# Shaping a minibinder against the toxin RelE

How does a small protein cover a greasy patch when charged side chains crowd its edges? Burying nonpolar surface is favorable, but taking water away from a charge is costly unless a partner replaces it. That is the problem at this site on RelE, an addiction module toxin from Euryarchaeota.

The target sequence: MKSNNDSLTFRKVEEFEKELKKFKKKYRTLEDDLVRFEEVLKGLLPNTPPGTHRISRLGHTIKVPIYKATHFHCKCLNKGSRSGFRLIFAFLEDELGIVFIEIYHHNKKDIEDRERIFKYFKEKEFND

The starting binder, 64 residues long: YDKYYVYEYDDDIIYLFSNDDGIKIFYFPGGSSSRAVRVFRDLLEFLETLPEEVRELVLEVLRQ

Predicted starting complex, target first:
Amino acid sequence: MKSNNDSLTFRKVEEFEKELKKFKKKYRTLEDDLVRFEEVLKGLLPNTPPGTHRISRLGHTIKVPIYKATHFHCKCLNKGSRSGFRLIFAFLEDELGIVFIEIYHHNKKDIEDRERIFKYFKEKEFND
Amino acid sequence: YDKYYVYEYDDDIIYLFSNDDGIKIFYFPGGSSSRAVRVFRDLLEFLETLPEEVRELVLEVLRQ
């Protein structure tokens, strides 16, 4: 049973907020769609929904799991789970926290912004 | 989870996730986000909470 995820917290980096605001101009349900995705994460984590995968090859300085979700329901698009939106988020397991990093549509962009991931989650290298 | 189904009925939204081990259903009455979500792990339990006309629609989609 995985009910202790009820305390899961959700945050958004500044760039994600700007992207969400921009997309909401055309996709007016998007903020509600995101909150439904949050409820799904609460109910499924540490298991992931279909189409949500940990991003590999981020290097040793990224210690937290970073996920890419490719199956995101957008009600106003009426395409079920395959809206074309991609979400990038970190799962901070120790804090029970989710940090949304990026939202984009796959028609505009194929690859997540890895520099942004490093900006927020790269640990300082310290070789003692 | 292997499968992710989205069903919409009037304003209600249903997400169904399944794998070989079981199912998990998120029911959003009125499409509302967090406070009204109801979560089920058993298909029969979920169907019993629905009006009969909605129940038949869900069953018909699942048969496809």

All structures and binding changes here come from computation, and none has been observed in an experiment. Each trial edits the parent, meaning the best binder so far, and is compared with it.

## The central strands and their flanks

What happens with Y to V at position 15 and R to V at position 41? The design ranks lower. On the binder's second strand, Y15 lies against target R36, V40 and H73 and hydrogen-bonds to R36 and H73, whereas valine only grazes V40. Loop position 41 has no lasting contact either way, so the lost tyrosine is the likelier cause.

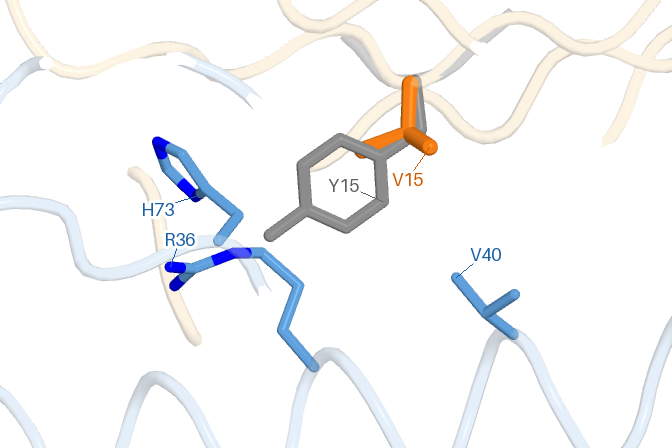
Y to V at position 15 beside target R36, V40 and H73, with the old side chain gray, the new one orange and the target blue. Here and below, any dashes link polar atoms that lie close in one sampled model; the text goes by what most predictions agree on, which may be fewer bonds.

How about F to S at position 17 with V to A at position 37? This comes out far behind in the prediction. Binder F17 covers target V40, L44, P49 and P50, while binder V37 touches target E39. The variant cannot be placed reliably, plausibly because too much nonpolar surface is gone.

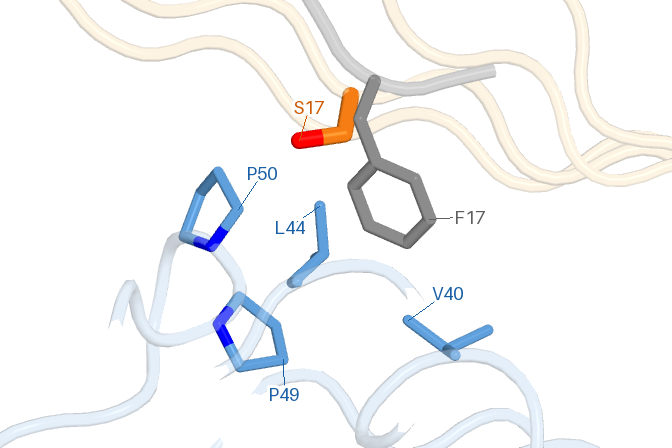
F to S at position 17, near target V40, L44, P49 and P50.

What do I to R at position 13 and F to Y at position 17 do? They rank lower. The tyrosine keeps most of phenylalanine's contacts. Binder I13 touches target R36, H73 and K75; arginine gives up the last two and forms a salt bridge with target D33. It also brings positive charge close to R36, which may offset that gain.

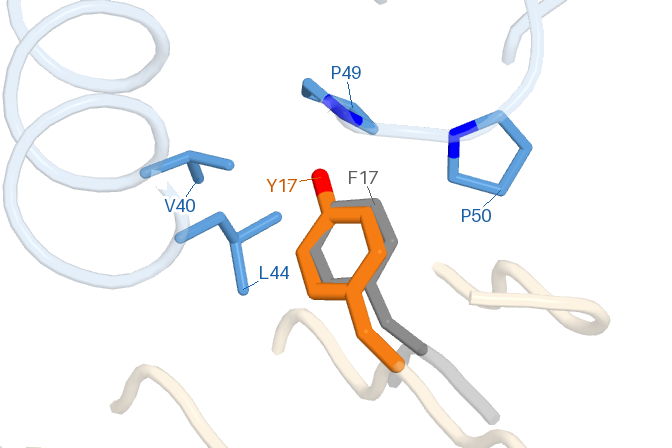
F to Y at position 17, with target V40, L44, P49 and P50.

Where do Y to T at position 1 and Y to K at position 15 lead? The result is far inferior by the score, with no dependable pose. Binder Y1's ring, which rests on target L44, N47 and P50, is gone. At position 15, a positive charge replaces a partner of target R36, a likely mismatch.

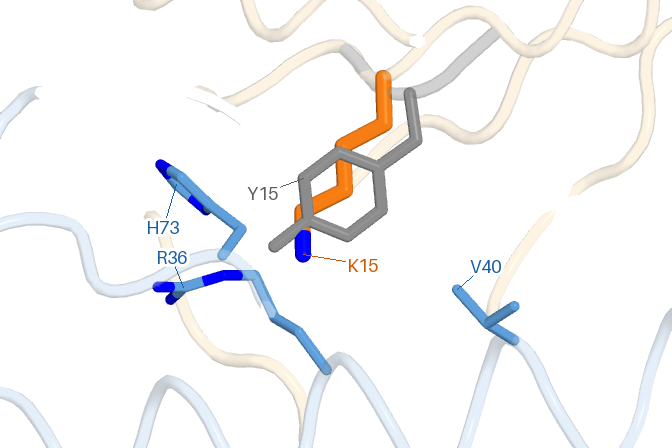
Y to K at position 15, overlaid on the parent's pose by target R36, V40 and H73.

What comes of F to L at both positions 17 and 28? The design ranks much lower, and its placement is uncertain. Binder F28, on the third strand, lies against target R36 and E39. Leucine is still greasy, so ring size or flatness may matter at one or both positions.

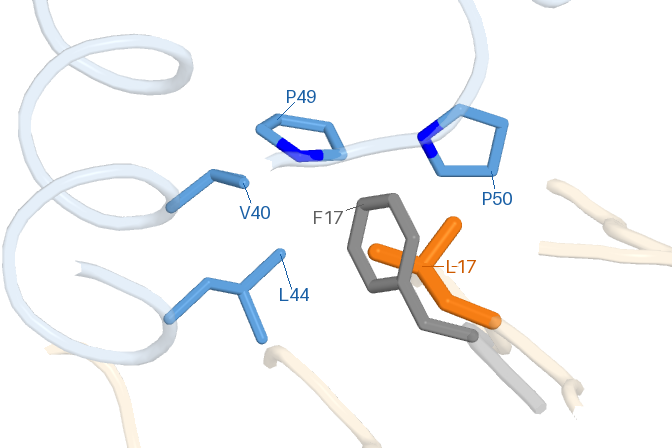
F to L at position 17, overlaid on the parent's pose by target V40, L44, P49 and P50.

And F to R at position 28 with S to I at position 33? The prediction puts this far behind, without a clear binding mode. Arginine could repel target R36, while isoleucine adds bulk where binder S33 meets target V35. Either could be responsible.

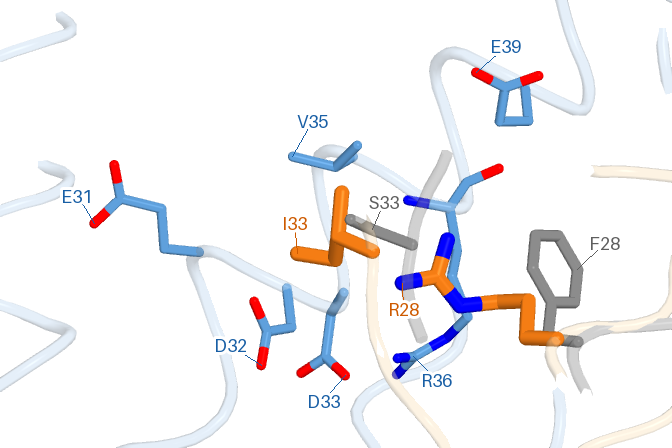
S to I at position 33 and F to R at position 28, overlaid on the parent's pose near target V35, R36 and E39.

How do Y to V at position 1 and F to I at position 26 fare? They rank far lower, and no trustworthy complex emerges. The binder's third-strand F26 spreads across target E39, V40, G43 and L44. Glycine leaves room on a helix for a flat ring, which branched isoleucine may fill poorly, though binder Y1's ring is lost too.

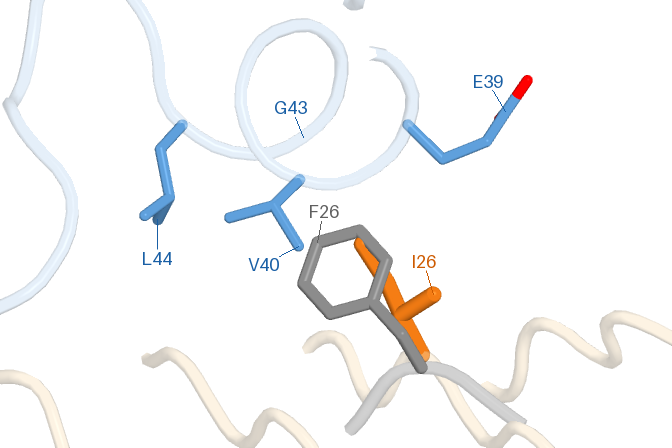
F to I at position 26, beside target E39, V40, G43 and L44.

What about Y to N at position 15 with F to H at position 17? This pair is greatly inferior by the score. Both parent rings touch target V40, and smaller, more polar replacements probably cover it badly. The variant's pose is too uncertain to confirm that.

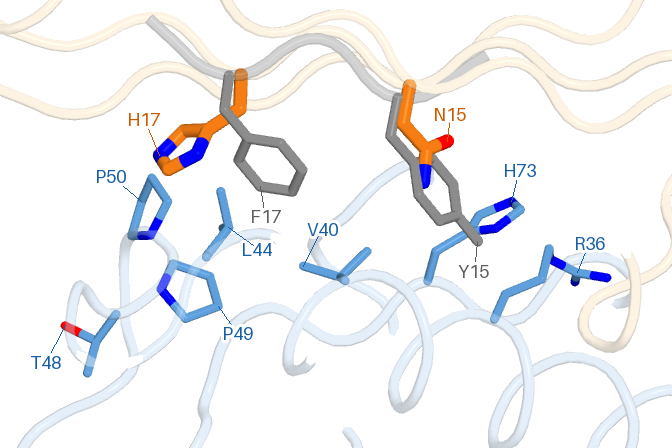
Y to N at position 15 and F to H at position 17, overlaid on the parent's pose near target R36, V40, L44 and H73.

What follows from F to L at position 26 and F to Q at position 28? The design comes out far behind in the prediction and has no settled placement. The third strand loses both rings that lie along the target helix from R36 to L44, and their separate contributions remain unclear.

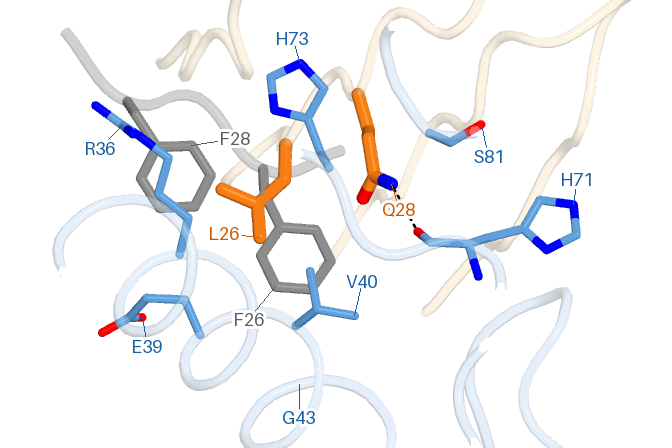
F to L at position 26 and F to Q at position 28, with target R36, E39, V40 and G43.

## The loops

What is the effect of D to Y at position 10 and R to L at position 41? The variant ranks far lower and cannot be positioned with confidence. Binder D10 only brushes target K75, and binder R41 has no regular partner on the target, so the contacts do not explain this.

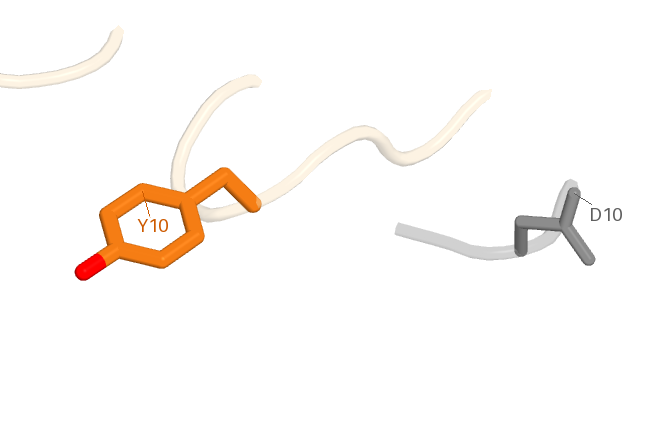
D to Y at position 10, overlaid on the parent's pose, with no target residue near enough to draw.

How about S to P at position 34 with V to P at position 37? This comes out ahead in the prediction and replaces the starting design as parent. Position 34 moves from target E39 to D32 and V35, while binder P37 stays on E39. The binder's unedited R35 now touches target V35 and forms salt bridges with target E38 and E39.

Proline restricts the backbone, so the pair may hold the loop in a shape that presents this arginine. That apparently outweighs losses such as the hydrogen bond from binder G31's backbone to target R36.

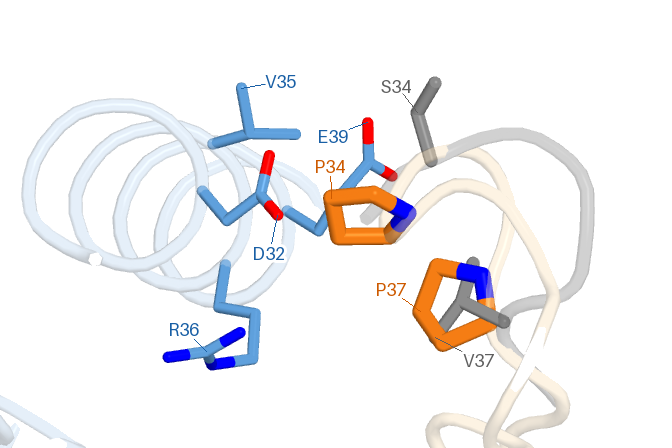
S to P at position 34 and V to P at position 37, near target D32, V35, R36 and E39.

## The first strand and the sheet beside it

What do Y to K at position 4 and I to V at position 13 bring? They rank far below the new parent. Valine keeps isoleucine's partners. Binder Y4 rests on target P50, H71 and S81; lysine keeps P50 and hydrogen-bonds to H71's backbone but leaves S81. Binder Y15 also loses its hydrogen bond to target R36. Partly burying lysine's charge may add to the cost.

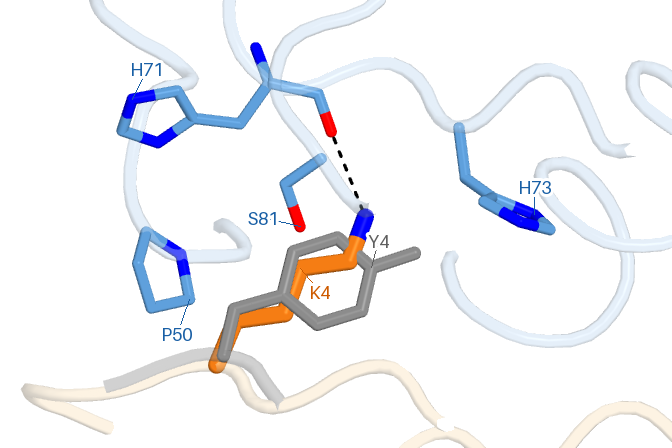
Y to K at position 4, beside target P50, H71, H73 and S81.

What happens with E to D at position 8 and F to L at position 26? The design is inferior by the score. The shorter acid keeps the salt bridge to target K75 but loses the hydrogen bond to H73. Leucine touches target E39 and V40 but no longer covers G43 and L44. Both losses may count.

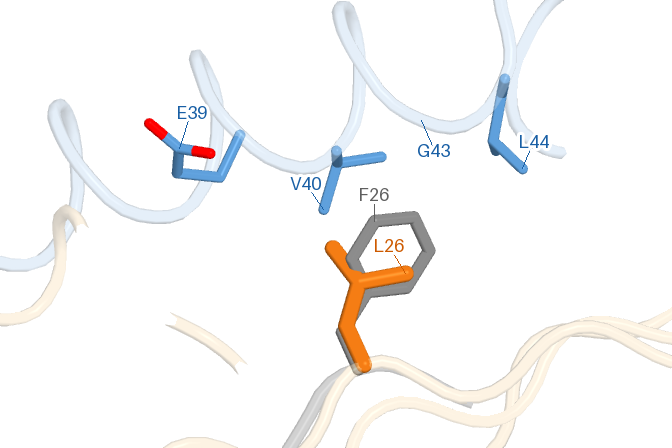
F to L at position 26, with target E39, V40, G43 and L44.

And E to P at position 8 with F to H at position 26? These rank much lower, leaving the pose in doubt. Proline removes the acid that reaches target H73 and K75 and may disrupt the strand, while histidine brings polarity to a largely nonpolar patch.

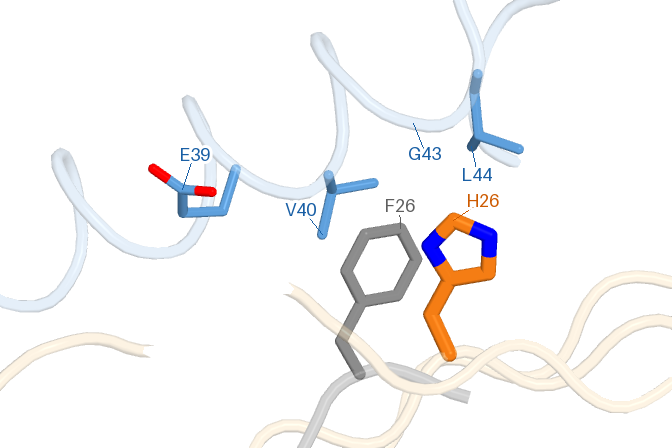
F to H at position 26, near target E39, V40, G43 and L44.

How do Y to N at position 1 and Y to M at position 4 fare? The design ranks higher and becomes the parent. Asparagine gives up contact with target L44 and P50, while binder D2 now touches P50. Methionine keeps target P50 and S81 but drops H71. A flexible, uncharged chain may suit this spot, though the contacts do not clearly explain the gain and neither edit is tested alone.

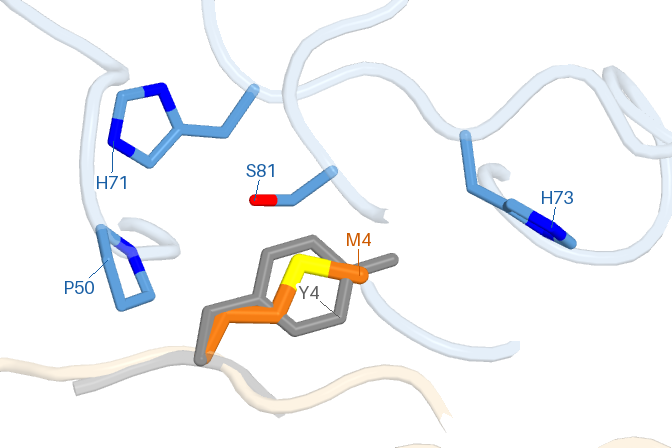
Y to M at position 4, beside target P50, H71, H73 and S81.

What comes of E to D at position 8 with G to E at position 22? The pair falls behind in the prediction. Here aspartate keeps the hydrogen bond to target H73 and adds a salt bridge to K75, but binder D2 leaves target P50 and binder Y15 loses its hydrogen bond to target R36. Position 22 has no persistent target contact, although its loop may need glycine's flexibility.

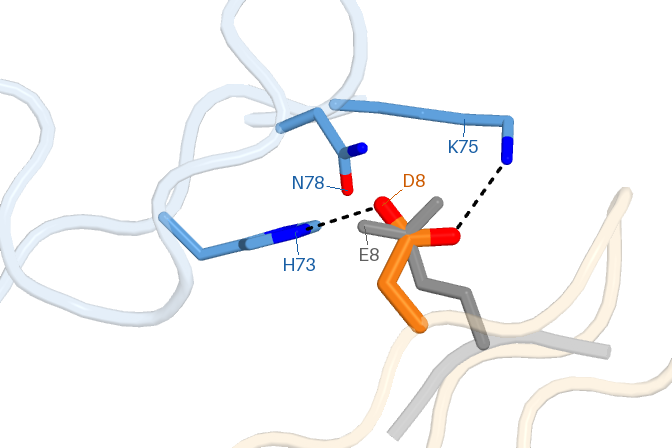
E to D at position 8, with target H73, K75 and N78.

## The whole interface

The best design carries Y to N at position 1, Y to M at position 4, S to P at position 34 and V to P at position 37. It ranks far higher than the start, and its interface is predicted with confidence.

Its sequence: NDKMYVYEYDDDIIYLFSNDDGIKIFYFPGGSSPRAPRVFRDLLEFLETLPEEVRELVLEVLRQ

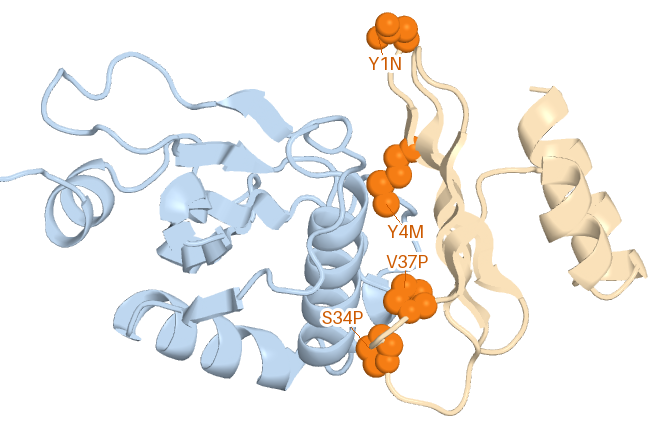
The final complex, with the target pale blue, the binder pale orange and side chains that differ from the start as orange spheres.

The predictions favor a binder with an aromatic center: Y15 to hydrogen-bond with target R36 and H73, F17 and F26 to cover the patch around target V40 and L44, and F28 against target R36 and E39. Around it, they favor nonpolar side chains at binder positions 4 and 13, glutamate at 8 to reach target H73, and prolines at 34 and 37, with binder R35 facing target E38 and E39. Position 1 can do without a ring.

Because the edits come in pairs, each single preference is an inference. Still, the predictions argue against positive charge at binder positions 4, 13, 15 and 28, proline at position 8, and smaller or more polar replacements for the central rings.